Substitutions in a minibinder against a nitroreductase domain-containing protein

The target was a nitroreductase domain-containing protein, or possibly one domain of it.

Target sequence: MDVSQAVAQRISTRAFKPDALSEADIREWLNQAQRAPSGGNTQPWRTIAVTGDAKDAVIRMAAPVLAANPKGQPTDRPIYPKDLWEPHEARRRKVGEMMYETLGIPREDRAARIAWFANNFRFFGAPVAAFIVIDERMGHGQWGHTGMYLQTLALLAEERGWGTCMQECWGMLRPALKDHFNLADNEMVWCAMAVGKPDPSHPVNMLRAERAPLEEIAELQGF

Starting binder, 64 residues: VDFPDENFSIVFYVQNDEGKDPILSMLIGAAYRAVLTRSDEDLSSEQVIELGRQAAAELKEALN

The predicted pose of the binder on its target:
């Protein structure tokens, strides 16, 4: 698979086959992804991958915490800026409604939409979840480097016939995840990634998020 | 129960809700309990959605 093909076909996969992924394949995947660039070669990421009983234990831990904290645990690192502005707000609204359309969940069915959001914490049925850990003293540059690592993981997964879903929502549970994984004092979970073989027949995996016209995101000078 | 946003997003809503809708917060908590307490079960997309609807119906009954 060439790079352009992997980039074109990568989506946020939200329905998975139950097929397990082997430890050998996961080790190779993570080892290849270490080629992701970072400033000063600082490599600010480490990965905790869970499957089977270990994955079920994370879900079992998360359930009472989320039920008691419907807004998530307290955080100084919200997923979005407060009062997200245009054009970013319109883009967020549109991709959300397109997703719910594939699921057949109308806006008025709040309970179904909430339950679908809760499915993030089951990894959408993925057999493996990767938690990305960072030292909380890292700055915005290292956060960007971690994003490059996540995209490298996602593209390499496409080559293996795997789908992925990057999950910022696990940031709602940073204190609980820190305790669950017994992280060091300065460590935190940055995000998670669901990974597994996609269910290509599921309508939610037919969603293709729109991209802005090139003229809105690029200015060329001197050409 | 009507939400103030034109387009519902739980992440955006919970980040911007300063306790303005306690019924929505209770529904979110009920949905988490319904969907996540079955960690060792395989749930289809349809089963997840139905658990949310059932949690809402039970909450509505409890509030009457």
């Amino acid at each position: 698979m060439d790079v352009s093909q992997a980039v074109a076909q990568r989506i946020s996969t939200r329905a998975f086959k139950p097929d397990a992924l082997s430890e050998a394949d996961i080790r190779e995947w993570l080892n290849q992804a270490q080629r992701a660039p970072s400033g000063g070669n600082t490599q600010p990421w480490r990965t905790i991958a869970v499957t089977g009983d270990a994955k079920d234990a994370v879900i079992r831990m998360a359930a009472p915490v989320l039920a008691a904290n419907p807004k998530g645990q307290p955080t100084d690192r919200p997923i979005y800026p407060k009062d997200l502005w245009e054009p970013h707000e319109a883009r967020r609204r549109k991709v959300g409604e397109m997703m719910y359309e594939t699921l057949g969940i109308p806006r008025e069915d709040r309970a179904a939409r909430i339950a679908w959001f809760a499915n993030n914490f089951r990894f959408f049925g993925a057999p493996v979840a990767a938690f990305i850990v960072i030292d909380e003293r890292m700055g915005h540059g290292q956060w960007g480097h971690t994003g490059m690592y996540l995209q490298t993981l996602a593209l390499l997964a496409e080559e293996r016939g795997w789908g992925t879903c990057m999950q910022e929502c696990w940031g709602m549970l940073r204190p609980a995840l820190k305790d669950h994984f017994n992280l060091a004092d300065n460590e935190m979970v940055w995000c998670a990634m669901a990974v597994g073989k996609p269910d290509p027949s599921h309508p939610v995996n037919m969603l293709r998020a729109e991209r802005a016209p090139l003229e809105e995101i690029a200015e060329l000078q001197g050409f | 129960v009507d939400f103030p946003d034109e387009n519902f997003s739980i992440v955006f809503y919970v980040q911007n809700d300063e306790g303005k809708d306690p019924i929505l917060s209770m529904l979110i908590g009920a949905a988490y309990r319904a969907v996540l307490t079955r960690s060792d079960e395989d749930l289809s997309s349809e089963q997840v959605i139905e658990l949310g609807r059932q949690a809402a119906a039970e909450l509505k009954e409890a509030l009457n």

The site included two helical stretches of the target, around I59 to A67 and R110 to R122, and loops bearing P70, K71 and Y80. The binder's second helix lay across both stretches, flanked by its first and third helices. All structures and binding changes were computed, and none was measured experimentally. Each candidate was built on the best design so far, the incumbent, and compared with it.

1. F3Y and Q15W came as a pair, F3->Y/Q15->W. Loop residue F3 had rested on target R110, while Q15 in helix 1 hydrogen-bonded to the target backbone at I79 and Y80. With both substitutions present, the binder's predicted hold stayed about the same, and the start remained the incumbent. Y3 found no lasting contact, W15 met target F117, and the pose shifted. New packing may have offset the lost hydrogen bonds.

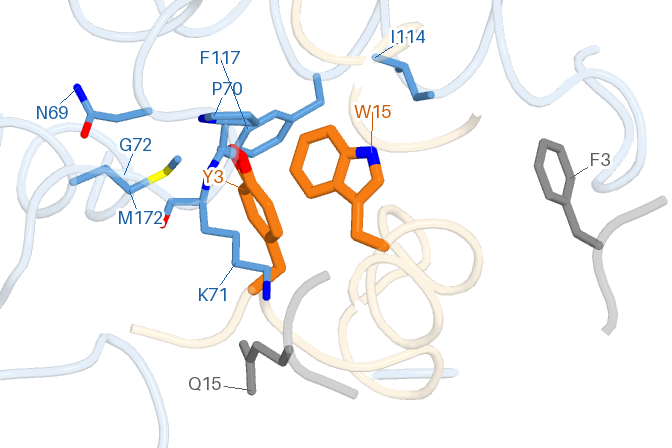
F3->Y/Q15->W near target P70, K71 and F117, with the old binder laid onto the new pose, old side chains in gray, new ones in orange and target residues in blue. Here and below, any dashes link polar atoms that lie close in one sampled model; a bond that most other predictions lack is treated as absent in the text.

2. V35->T/D42->L. V35 in helix 2 had packed against target A115, A118 and R122, with a backbone hydrogen bond to R122, which loop residue D42 only grazed. Predicted binding deteriorated sharply versus the incumbent. The complex could not be modelled reliably. A hydroxyl may have suited the alanine patch poorly, but neither substitution was tested alone.

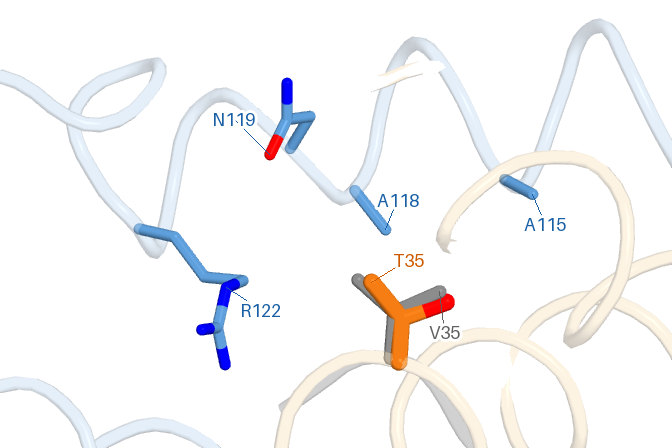
V35->T beside target A115, A118, N119 and R122.

3. D5->L/S39->N/V48->A. In the loops, D5 had brushed target R110 and S39 had lain against target I59 and R60. V48 in helix 3 had contacted target A115 and N119. The computed affinity trailed the incumbent's by a wide margin. No dependable pose emerged, so lost packing at 48 and a poor fit at 39 were only possible explanations.

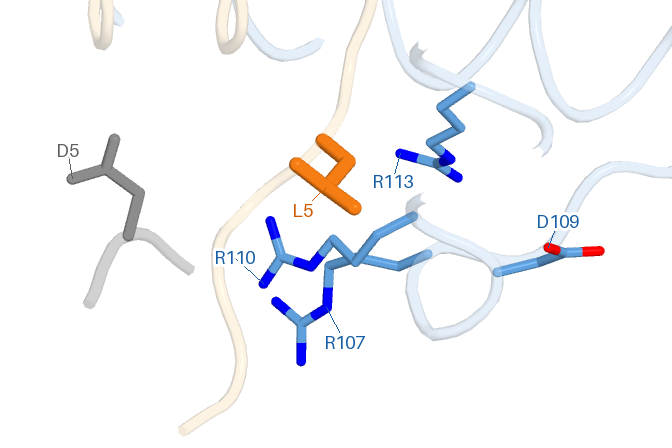
D5->L near target R107, D109, R110 and R113, with the variant laid onto the earlier pose.

4. S39->A. The serine, in the loop after helix 2, had sat against target I59 and R60. With alanine there, the hold was predicted to tighten, and this candidate became the incumbent. A39 contacted target D56 and I59, although binder V35 lost touch with target A115. A methyl group probably suited the nonpolar I59 better than a hydroxyl did.

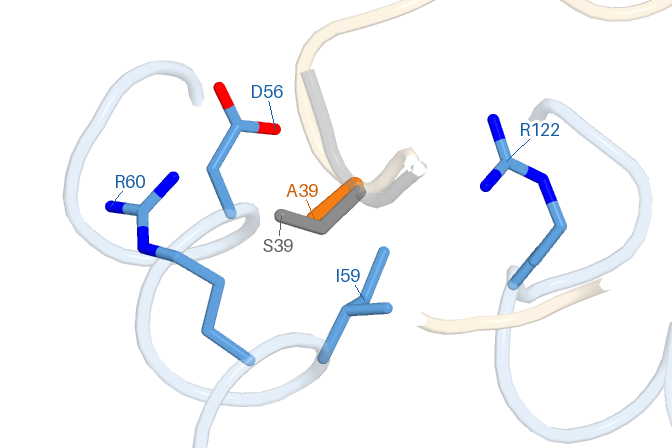
S39->A among target D56, I59, R60 and R122.

5. A39->N. The alanine had nestled against target D56 and I59. Modelled binding deteriorated, so alanine stayed. N39 kept no stable contact, and neighbouring packing rearranged, with binder L36 losing target I59. The larger, polar amide apparently could not settle where the methyl had.

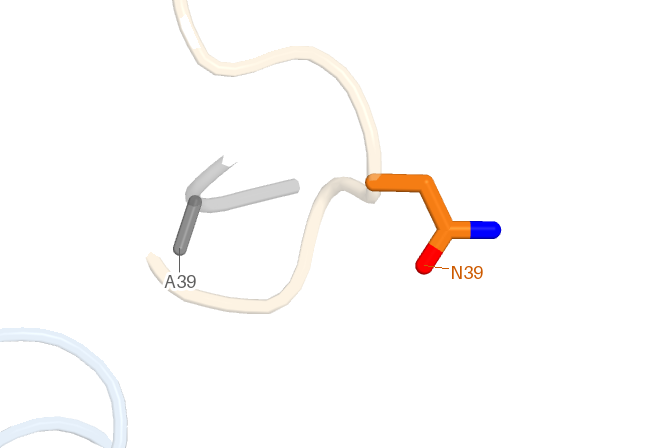
A39->N, with the old binder laid onto the new pose and no target residue near enough to draw.

6. F12->D/D17->P. F12 in helix 1 had leaned on target Y80 and R92, and loop residue D17 had held target K71 through a salt bridge and a backbone hydrogen bond. The predicted affinity exceeded the incumbent's, and both were carried forward. D12 formed a salt bridge with target R92, P17 scarcely reached K71, and binder Y32 gained a hydrogen bond to the backbone of target P70. A polar partner for the arginine or a stiffer loop could have accounted for the gain.

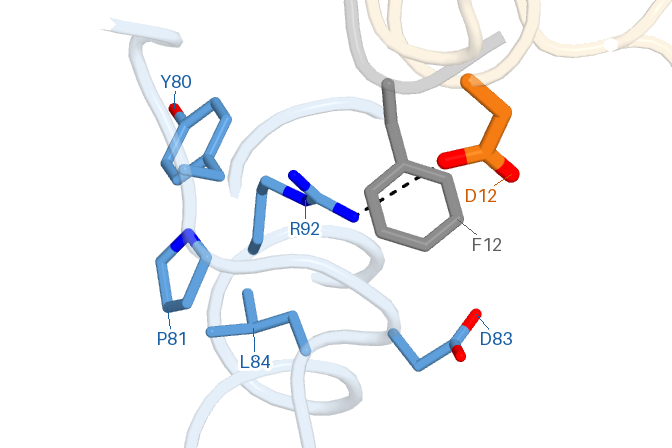
F12->D near target Y80, L84 and R92.

7. T37->S/R38->H. T37, ending helix 2, had skimmed target A63, and the backbone of R38 had hydrogen-bonded to target R122. With this pair, the expected hold was little changed, and the incumbent stood. S37 had no persistent contact, while H38 kept the hydrogen bond, which presumably depended little on the side chain.

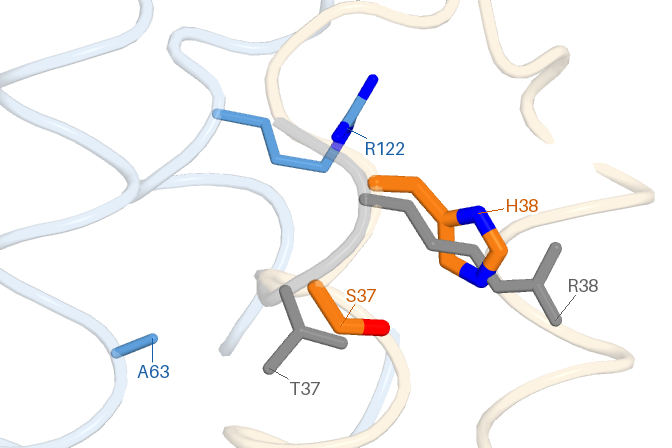
T37->S/R38->H beside target A63 and R122.

8. L24->P/A39->I. L24 in helix 2 had made marginal contact with target I114, while A39 adjoined target D56 and I59. Computed binding fell far below the incumbent's. P24 had no regular partner, whereas I39 reached target D56, I59 and R60. The contacts did not explain so large a drop. Proline may have disturbed the helix, or isoleucine may have strained the loop.

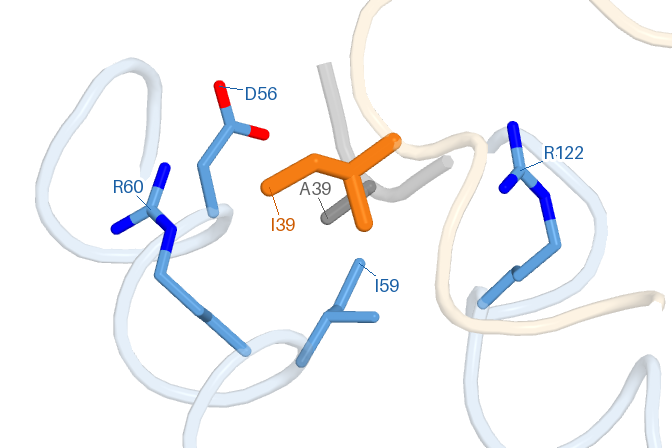
A39->I among target D56, I59, R60 and R122.

9. Y13->E. This helix 1 tyrosine had packed against target K71. The predicted affinity trailed the incumbent's, and tyrosine was retained. E13 made a backbone hydrogen bond to K71 but no salt bridge. Laying a ring along the lysine seemed more useful than offering it an opposite charge.

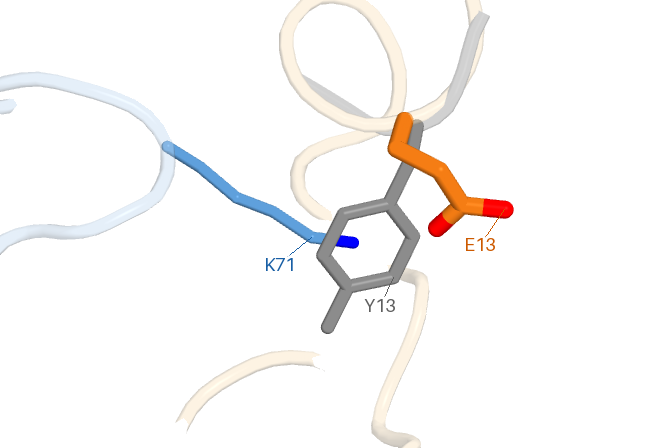
Y13->E next to target K71.

10. V35->F/L36->Y/A39->P. V35 had contacted target A118 and R122, L36 had sat among target I59, A63, F121 and R122, and A39 had met target D56 and I59. With all three, the hold was predicted to loosen greatly. The binder's placement was too uncertain to read contacts from. Two aromatic rings may have overcrowded the site, though proline could also have distorted the loop.

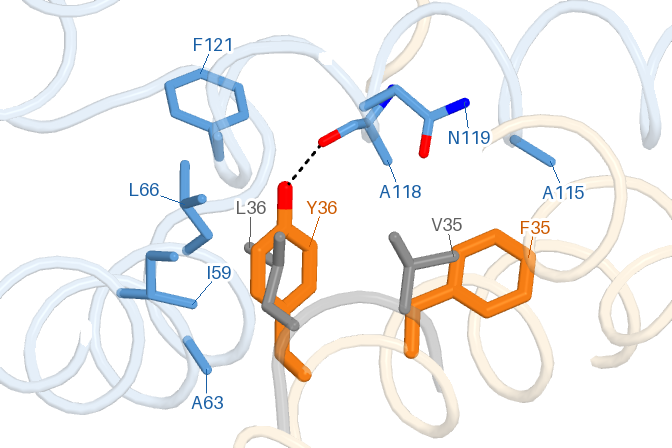
V35->F/L36->Y near target I59, A63, A118 and F121.

11. L27->F. This helix 2 leucine had only grazed target I114. Predicted binding held steady, and the substitution was not kept. F27 likewise hardly reached I114. Binder F3 gained packing on target R110, A111 and I114, while binder V48 lost target A115. Position 27 was probably too peripheral for extra bulk to help.

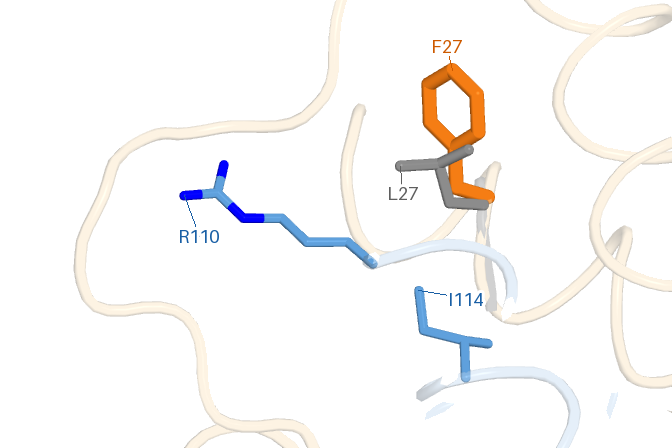
L27->F near target R110 and I114.

12. S25->D/I28->V/V48->I. In helix 2, S25 had touched target P70, and I28 both P70 and I114. V48 had faced target A115 and N119. The modelled affinity surpassed the incumbent's, and all three were adopted. Each kept its partners, while binder Y13 gained target P70, binder L27 settled on target I114, and binder Q15 regained its hydrogen bond to target Y80. Redistributed bulk may have seated the helices better, though no single substitution could be credited.

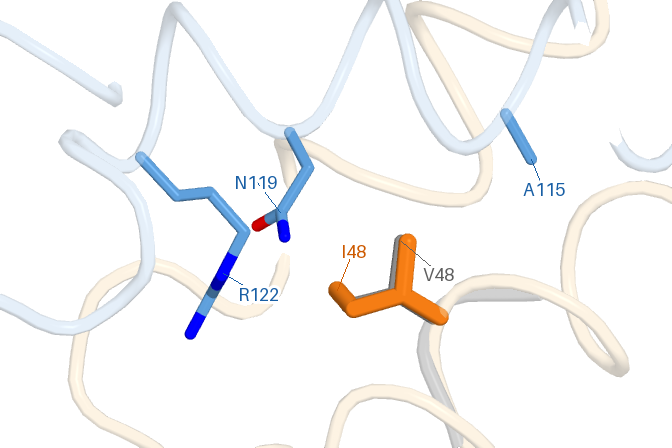
V48->I beside target A115, N119 and R122.

13. F3->E/R33->L. F3 had lightly touched target R110, and R33 in helix 2 had rested on target A67. With both present, the computed hold was about the same, so the incumbent stayed. E3 made a backbone hydrogen bond to R110, binder D2 formed a salt bridge with it, and L33 covered target A63 and A67. These additions at the rim were perhaps too exposed to matter.

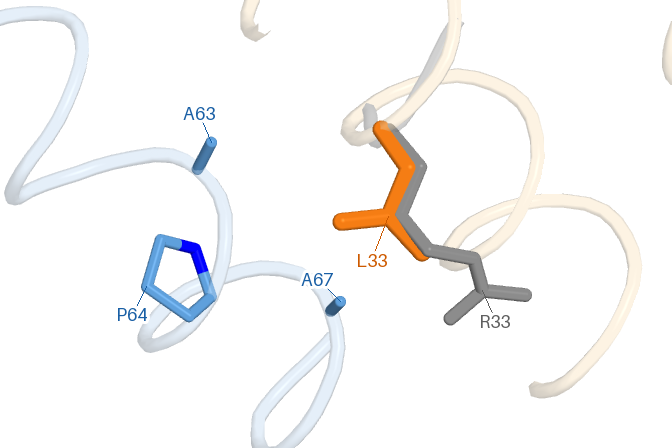
R33->L near target A63, P64 and A67.

14. Y32->F/L36->F/A39->Q. Y32 in helix 2 had packed among target L66, P70, A118 and F121 and hydrogen-bonded to the P70 backbone. L36 had contacted target I59, A63, F121 and R122, and A39 target D56, I59 and R60. Predicted binding deteriorated severely. F32 lacked the hydrogen bond, F36 exchanged target I59 and R122 for L66 and A118, and Q39 retained only target R60. The missing hydroxyl and the lost cover on I59 may both have contributed.

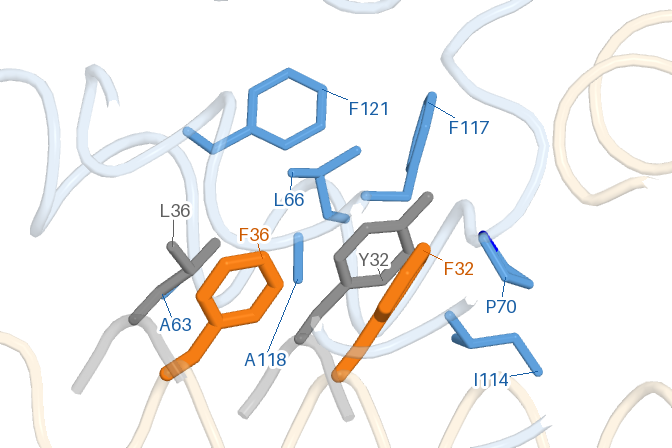
Y32->F/L36->F among target L66, P70, A118 and F121.

15. D12->N. The aspartate had formed a salt bridge with target R92. The expected affinity roughly equalled the incumbent's, and D12 stayed. N12 hydrogen-bonded to the same arginine, suggesting that a polar partner sufficed without a full charge.

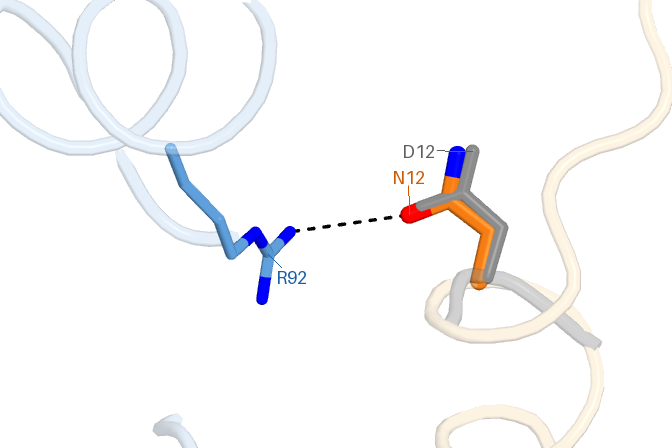
D12->N next to target R92.

16. L27->K/Y32->L. L27 had lain on target I114, and Y32 had spanned target L66, P70, A118 and F121. With this pair, the hold was predicted to loosen, and neither was kept. K27 made no consistent contact, and L32 lost both target F121 and the hydrogen bond to P70. Leucine probably lacked the reach, and lysine may have been a poor match for nonpolar I114.

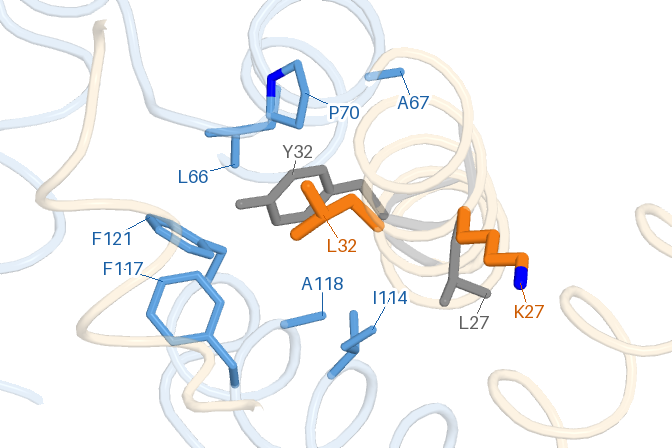
L27->K/Y32->L near target L66, P70, I114 and F121.

17. G29->V/L36->A/A39->E. G29 in helix 2 had just reached target A67 and P70. L36 had filled the space among target I59, A63, F121 and R122, and A39 had adjoined target D56, I59 and R60. The computed affinity fell far short of the incumbent's. V29 packed against A67 and P70, and E39 added a salt bridge to R60, but A36 touched only A63. Losing the leucine plausibly outweighed the additions, although extra bulk at 29 or 39 could also have hurt.

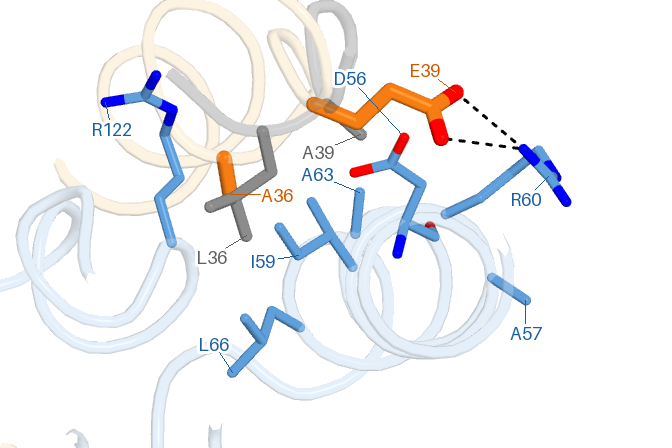
L36->A/A39->E among target I59, R60, A63 and R122.

The best design overall was candidate 12, carrying F12->D/D17->P/S25->D/I28->V/S39->A/V48->I. Its complex was modelled with confidence, and its predicted binding was far better than the start's.

Final sequence: VDFPDENFSIVDYVQNPEGKDPILDMLVGAAYRAVLTRADEDLSSEQIIELGRQAAAELKEALN

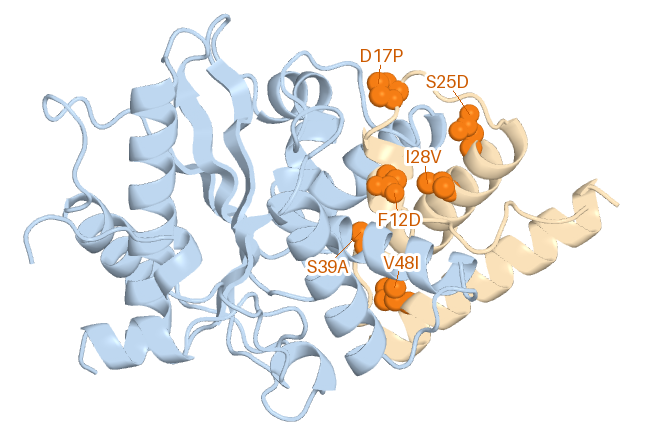
The whole final complex, with the target pale blue, the binder pale orange and side chains that differ from the start as orange spheres.

The predictions favored a binder whose second helix laid nonpolar side chains across the target's helices: V28 on target P70 and I114, V35 on the alanine patch, and L36 between target I59 and F121. Tyrosine at 32 supplied both a ring and a hydrogen bond. Beyond that helix, they favored a small alanine at 39, and the best design had loop backbone groups bonded to target R122 and an aliphatic I48 on target A115 and N119. In helix 1, they favored tyrosine over glutamate at 13, while either aspartate or asparagine at 12 served target R92.

Binder positions 3, 15, 33, 37 and 38 tolerated the combinations tried. The predictions disfavored asparagine at 39, along with every candidate that altered Y32, V35 or L36, otherwise enlarged residue 39, or put proline into helix 2, though those changes came only in combination. Extra contacts and salt bridges did not reliably improve predicted binding, and preserving the central fit appeared to matter more.